# Tuning an antibody against a YbjN domain protein

The target is a YbjN domain-containing protein from Actinomyces, possibly a single domain of a longer chain. The site studied here is mostly helical, with neighbouring loops and a little strand, and it mixes charged and hydrophobic side chains.

Target sequence: MSTQPAVTLERVESWLTGEDLVFEHDDEGDIMVGFENCYFAFYMQAEGELLLARAYWRGRFPAEQMPELHDLADAHHQKAYGPRLSVLASQGDEGQETAILGTQMVEYVAQGRSDEQLAAFMDLVMRMNMRLFADIEERYPALVTWGDD

The binder is an antibody Fv, made of heavy and light variable domains.

Starting design: VH: EVQLQESGPSLVKPSQTLSLTCSVTGDSVTSARWSWIRKFPGNKLEYMGYIRPGGSTSYHPSLKSRISITRDTSKNQYYLQLNSVTTEDTATYYCARGQLKYWGQGTSVTVSS VL: DIVLTQSPATLSVTPGDSVSLSCRASQSVYYFLHWYQQKSHESPRLLIKYISSRESGIPSRFSGSGSGTDFTLSINSVETEDFGMYFCQQFETDPSTFGGGTKLEIK

Numbering runs sequentially along each chain and follows no antibody scheme. Nothing here is measured in a lab: all structures and outcomes are computed predictions. Each trial is compared with the parent sequence, meaning the best design up to that point.

## 1. Light Glu92→Met

Light Glu92, in CDR-L3, forms salt bridges with target Arg127 and Arg131, and its backbone hydrogen-bonds to the former. Is the methionine variant predicted to be a stronger binder?

Prediction: No, it is a much weaker one.

The antibody can no longer be placed reliably on the target. Methionine has similar reach but no charge, so the likely cost is leaving the arginines without their acidic partner.

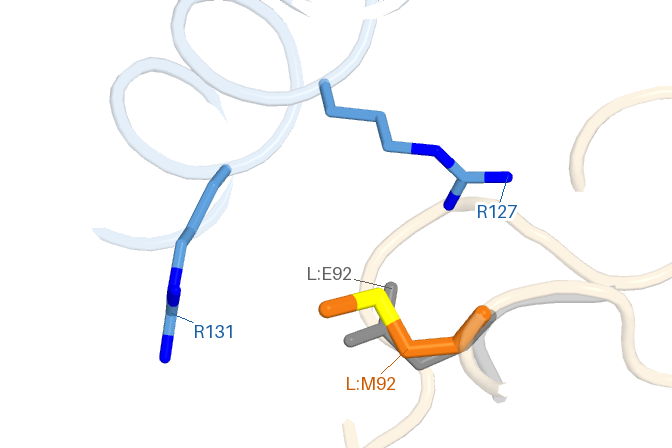
Light Glu92→Met, with the old side chain in gray, the new one in orange, and target Arg127 and Arg131 in blue. Each close-up shows one of several predicted models, with close polar atoms joined by dashes; some don't hold up in repeat predictions, and the text doesn't count them.

## 2. Light Ser53→Phe

Light Ser53, in CDR-L2, hydrogen-bonds to the backbone of target Glu36. Should we expect better or worse binding with phenylalanine?

Prediction: Worse.

No dependable model of the complex emerges. Phenylalanine cannot make that hydrogen bond, and a rigid, bulky ring may sit poorly beside this polar loop.

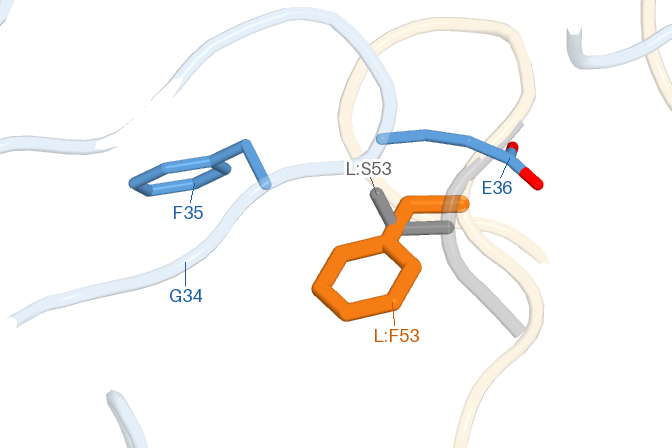
Light Ser53→Phe beside target Gly34, Phe35 and Glu36.

## 3. Light Phe91→Ile

Light Phe91, in CDR-L3, hydrogen-bonds to target Arg127 through its backbone. Does isoleucine raise, lower or preserve predicted binding?

Prediction: It preserves it.

The bond survives, and heavy Tyr102 comes into contact with target Asp20. A backbone interaction needs no particular side chain, which probably explains the tolerance. The parent sequence stays as it is.

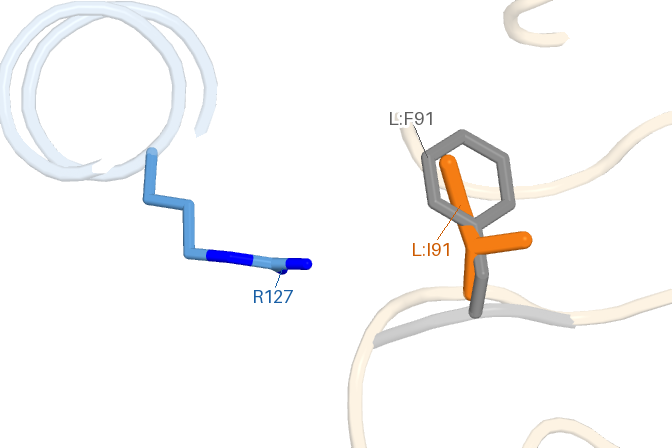
Light Phe91→Ile with target Arg127.

## 4. Light Tyr50→Leu

Light Tyr50, in CDR-L2, rests against target Phe35 and Met130. Is leucine expected to improve binding, or is it a liability?

Prediction: It's a liability.

The binding arrangement becomes uncertain. Leucine is hydrophobic too, but it probably cannot replace the broad, flat face that tyrosine offers to an aromatic ring and a methionine.

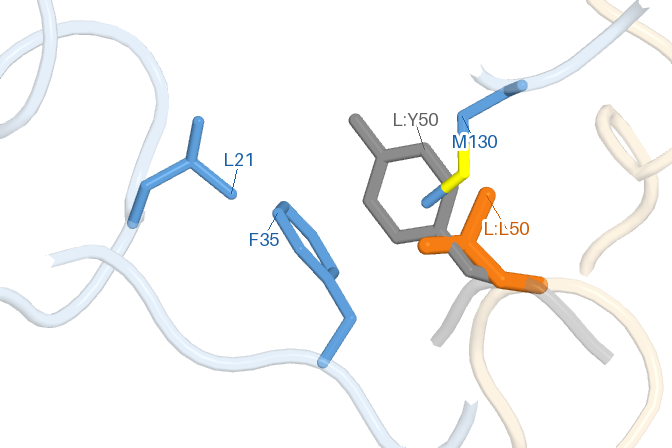
Light Tyr50→Leu near target Leu21, Phe35 and Met130.

## 5. Heavy Ala32→His

Heavy Ala32, in CDR-H1, touches target Gly18. What is the expected outcome of placing histidine here?

Prediction: Improved binding.

Heavy His32 lies against target Thr17 and Gly18 and hydrogen-bonds to the Thr17 backbone. Heavy Ser31 and Arg33 gain backbone-to-backbone bonds with target Gly18, while heavy Gln99 shifts its bond with target Glu19 to that residue's backbone. Hydrogen bonds from heavy Ser56 to target Glu116 and from heavy Arg97 to target Thr17 disappear.

The polar ring plausibly suits the accessible backbone at this helix end better than a methyl group does. Heavy His32 joins the parent sequence.

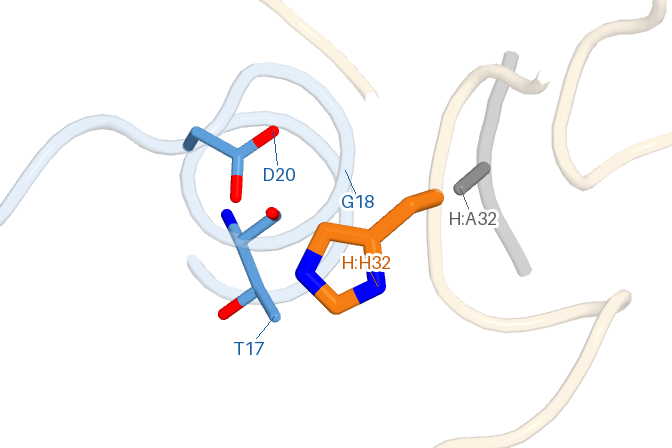
Heavy Ala32→His with target Thr17, Gly18 and Asp20.

## 6. Heavy Lys101→Gln

Heavy Lys101, in CDR-H3, has no consistent target contact in the current parent sequence. Is the glutamine variant predicted to bind more strongly?

Prediction: No, it binds about as well.

Heavy Gln101 meets target Asp20 and heavy Ser56 meets target Glu116, but backbone bonds from heavy Ser31 to target Gly18 and from heavy Gln99 to target Asp20 are lost. These changes may simply cancel. The substitution is not kept.

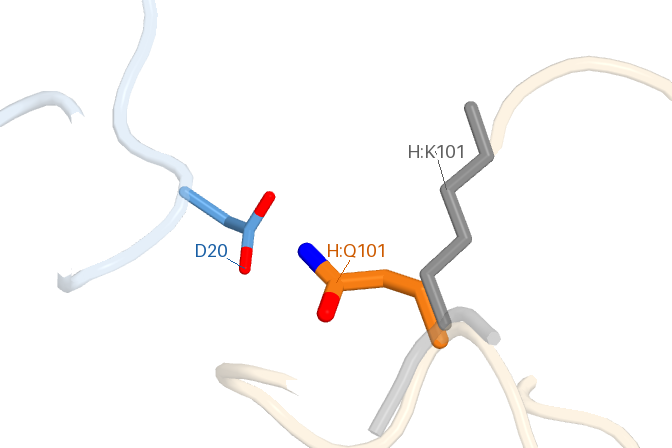
Heavy Lys101→Gln beside target Asp20.

## 7. Heavy Gly54→Trp + light Arg54→Gln

Heavy Gly54, in CDR-H2, only grazes target Asp115, while light Arg54, in CDR-L2, forms a salt bridge with target Asp149. Should binding be better or worse in the model with tryptophan and glutamine in their places?

Prediction: Better.

Heavy Trp54 spreads across target Trp15, Asp115, Glu116 and Ala119 and hydrogen-bonds to Glu116. Light Gln54 makes no lasting contact. New hydrogen bonds link heavy His32 to target Asp20 and heavy Ser56 to target Glu116, while heavy Ser31 loses its bond to target Gly18.

An indole filling unused space is a plausible explanation, although the trial cannot apportion credit between the substitutions. Both enter the parent sequence.

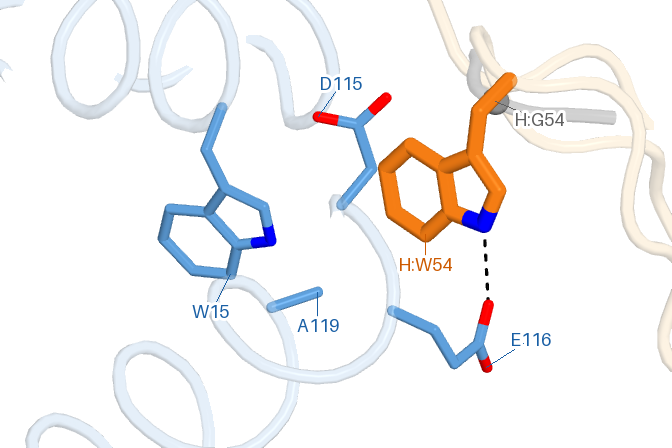
Heavy Gly54→Trp with target Trp15, Asp115, Glu116 and Ala119.

## 8. Light Phe32→Ile + light Ser53→Arg

Light Phe32, in CDR-L1, lies against target Arg127 and Met130, and light Ser53 now only brushes target Glu36. Does this pair of substitutions raise, lower or preserve predicted binding?

Prediction: It lowers it sharply.

Light Ile32 scarcely reaches target Arg127, and light Arg53 bonds to the backbone of target Gly34. Light Tyr31 trades target Asn37 for Met126 and Arg127. Further away, heavy Arg33 loses target Gly18 and heavy Trp54 loses target Trp15. The whole antibody seems to shift, which could reflect the missing ring, the long arginine or both.

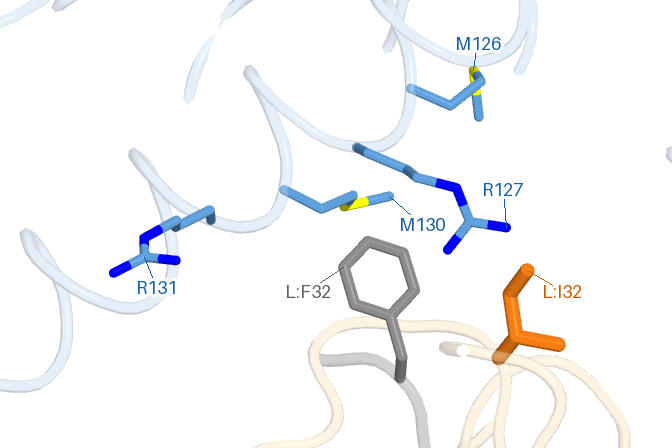
Light Phe32→Ile near target Met126, Arg127, Met130 and Arg131.

## 9. Light Tyr30→Asp

Light Tyr30, in CDR-L1, covers target Arg131 and Ala134. Is aspartate predicted to improve binding, or is it a liability?

Prediction: It's a severe liability.

The variant finds no convincing position on the target. An acid near an arginine can look attractive, but this spot probably depends on a large ring lying along the helix, which a short carboxylate cannot imitate.

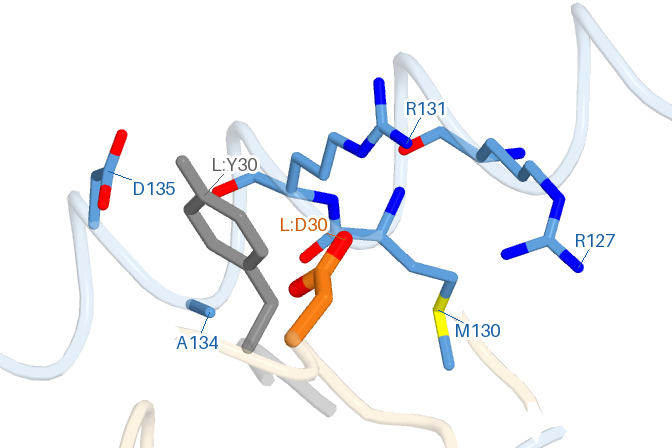
Light Tyr30→Asp, laid onto the parent's pose, with target Arg127, Met130, Arg131, Ala134 and Asp135.

## 10. Light Tyr31→Trp

Light Tyr31, in CDR-L1, nestles among target Asn37, Met130 and Ala134. What binding outcome is expected with tryptophan?

Prediction: Diminished binding.

Light Trp31 keeps target Asn37 and Met130 and reaches Phe35, but gives up Ala134. The larger ring may fit the space less well, though the contacts alone do not clearly explain the drop.

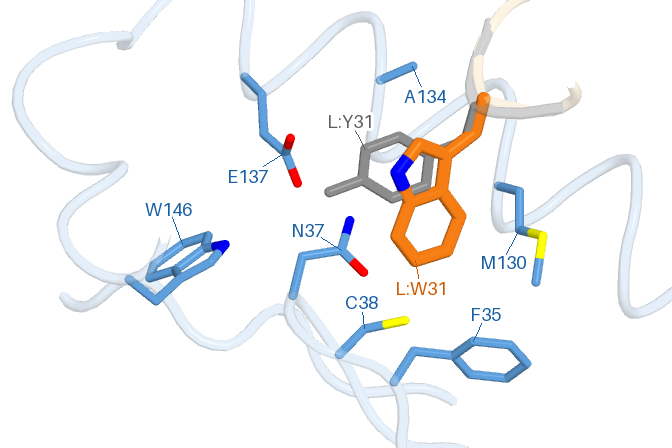
Light Tyr31→Trp among target residues including Phe35, Asn37, Met130 and Ala134.

## 11. Heavy Gly98→Leu + light Phe32→Gln

The backbone of heavy Gly98, in CDR-H3, hydrogen-bonds to target Asp20, and light Phe32 contacts target Arg127 and Met130. Is the variant with leucine and glutamine a stronger binder in the model?

Prediction: No, it is far weaker.

The modelled complex is too uncertain to read contacts from. Leucine may crowd the target loop, and glutamine removes an aromatic face, so either could be responsible.

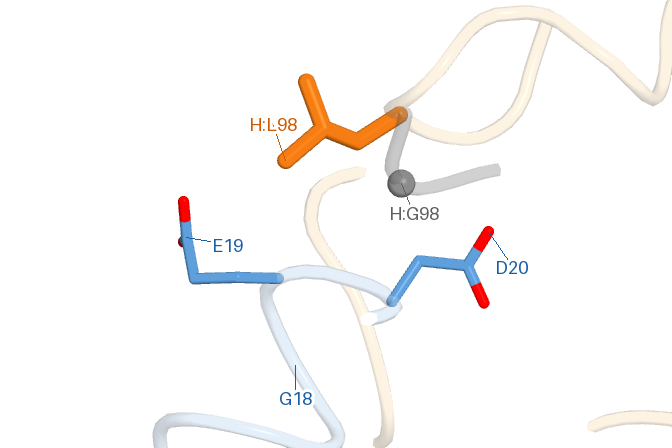
Heavy Gly98→Leu beside target Gly18, Glu19 and Asp20.

## 12. Heavy Trp54→Lys + heavy Gln99→His

Heavy Trp54 covers target Trp15, Asp115, Glu116 and Ala119. Heavy Gln99, in CDR-H3, hydrogen-bonds with target Glu19 and Asp20. Would predicted binding be better or worse with lysine and histidine?

Prediction: Much worse.

No trustworthy pose results. Lysine complements the nearby acids in charge but lacks the indole's surface, and histidine may not reproduce glutamine's bonding geometry. Their effects cannot be separated here.

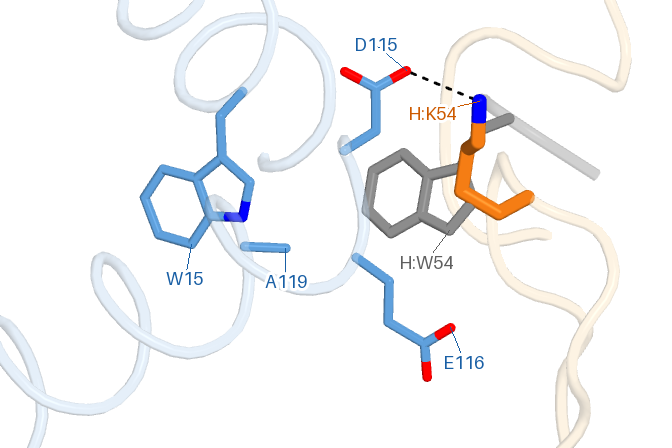
Heavy Trp54→Lys with target Trp15, Asp115, Glu116 and Ala119.

## 13. Heavy His32→Ala + heavy Trp54→Gly

Heavy His32 engages target Thr17, Gly18 and Asp20, while heavy Trp54 occupies the patch around target Glu116. Does restoring both starting residues raise, lower or preserve predicted binding?

Prediction: It lowers it greatly.

Heavy Ala32 touches only target Gly18, and heavy Gly54 has no stable contact. Heavy Arg97 and Gln99 recover their original interactions, while heavy Arg33 loses its backbone bond to target Gly18. Light Gln54 is still present, so it apparently cannot sustain the gains without the heavy-chain pair.

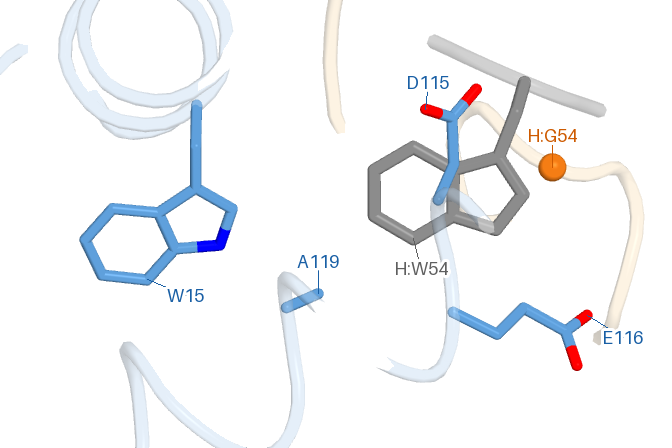
Heavy Trp54→Gly near target Trp15, Asp115, Glu116 and Ala119.

## 14. Light Tyr31→Gln

Light Tyr31 sits against target Asn37, Met130 and Ala134. Is glutamine expected to be an improvement or a liability?

Prediction: A liability.

Light Gln31 retains target Met130 and Ala134 and hydrogen-bonds to Glu137, but loses Asn37. The light framework residues Ser67 and Gly68 also let go of target Glu138. The added hydrogen bond seems unable to make up for tyrosine's fit.

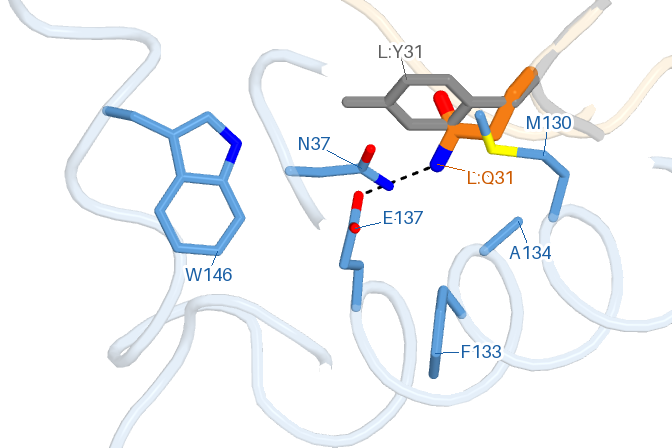
Light Tyr31→Gln among target residues including Asn37, Met130, Ala134 and Glu137.

## 15. Heavy Gly98→Ala + light Phe32→Tyr

Heavy Gly98 bonds through its backbone to target Asp20, and light Phe32 leans on target Arg127 and Met130. What is the expected outcome with alanine and tyrosine?

Prediction: Probably unchanged binding.

Heavy Ala98 rests on target Glu19 and Asp20, without the backbone bond. Light Tyr32 keeps the ring's contacts and hydrogen-bonds to the backbone of target Met126 and Arg127. These conservative changes may each be tolerated, or one may offset the other. Neither is carried forward.

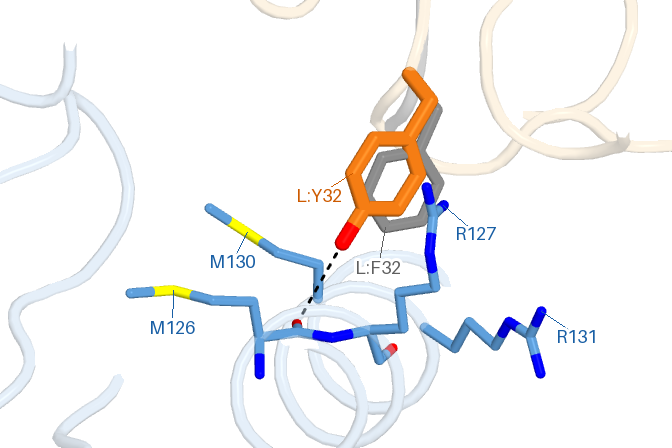
Light Phe32→Tyr with target Met126, Arg127, Met130 and Arg131.

## 16. Light Tyr31→Pro + light Ser53→Val

Light Tyr31 contacts target Asn37, Met130 and Ala134, whereas light Ser53 just skims target Glu36. Is the variant with proline and valine predicted to be stronger?

Prediction: No, it is a much weaker binder.

Light Pro31 keeps only target Met130, and light Val53 remains marginal. Light Tyr30 loses target Arg131, and the light framework loses target Glu138. Proline removes the aromatic ring and may distort CDR-L1, although a contribution from valine cannot be excluded.

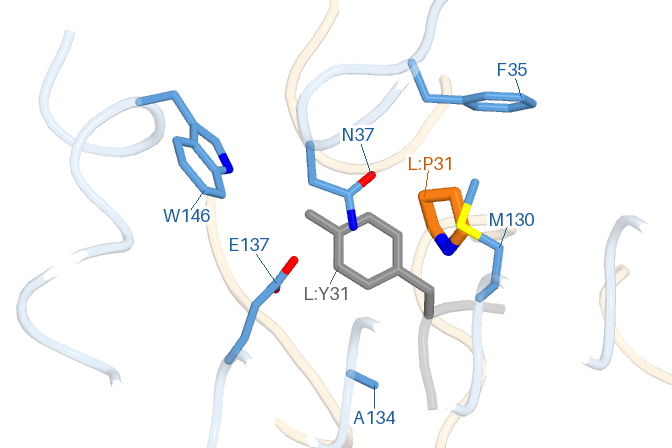
Light Tyr31→Pro among target residues including Asn37, Met130 and Ala134.

## 17. Light Ser53→Gln

Light Ser53 lies at the rim of the interface, just within reach of target Glu36. Should we expect better or worse binding with glutamine?

Prediction: Neither, it should be similar.

Light Gln53 makes only glancing contact with target Phe35 and Glu36. A flexible polar side chain can probably remain in solvent here at little cost. The parent sequence keeps serine.

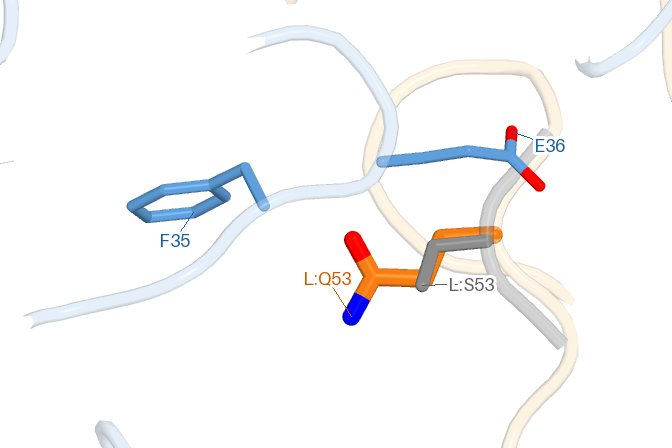
Light Ser53→Gln beside target Phe35 and Glu36.

## The final design

The best design comes from trial 7 and carries heavy Ala32→His + heavy Gly54→Trp + light Arg54→Gln. It is predicted to bind far better than the starting antibody, and its interface is modelled with confidence.

Final sequence: VH: EVQLQESGPSLVKPSQTLSLTCSVTGDSVTSHRWSWIRKFPGNKLEYMGYIRPWGSTSYHPSLKSRISITRDTSKNQYYLQLNSVTTEDTATYYCARGQLKYWGQGTSVTVSS VL: DIVLTQSPATLSVTPGDSVSLSCRASQSVYYFLHWYQQKSHESPRLLIKYISSQESGIPSRFSGSGSGTDFTLSINSVETEDFGMYFCQQFETDPSTFGGGTKLEIK

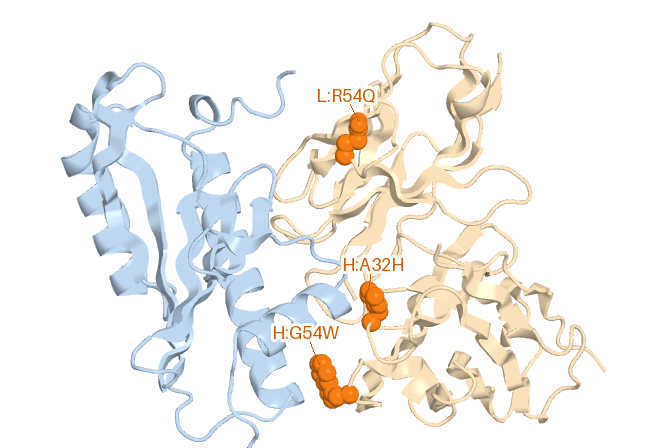
The final complex, with the target in pale blue, the binder in pale orange and the side chains that differ from the start as orange spheres.

## What this target wants from a binder

On the heavy chain, the predictions favor histidine at position 32, where a polar ring can both cover and hydrogen-bond to the helix end at target Thr17 and Gly18. They also favor designs with tryptophan at heavy 54, spanning target Trp15, Asp115, Glu116 and Ala119, although that position is never changed alone. Heavy Arg33, Arg52 and Arg97 pair with target Glu19, Glu116 and Asp20 respectively, but are untested. A small residue at heavy 98 looks the safer choice.

On the light chain, the predictions favor an acid at position 92, facing target Arg127 and Arg131, and aromatic rings around target Met130 and Ala134. That means tyrosine at light 30, 31 and 50, and probably phenylalanine or tyrosine at light 32. Shape appears to count as well, since even tryptophan falls short at light 31.

Isoleucine at light 91 and glutamine at light 53 or heavy 101 are tolerated without predicted gain. The changes to avoid are removing the charge at light 92, putting a bulky ring at light 53, and trading the contacting aromatics for smaller or charged residues, even when an opposite charge lies nearby.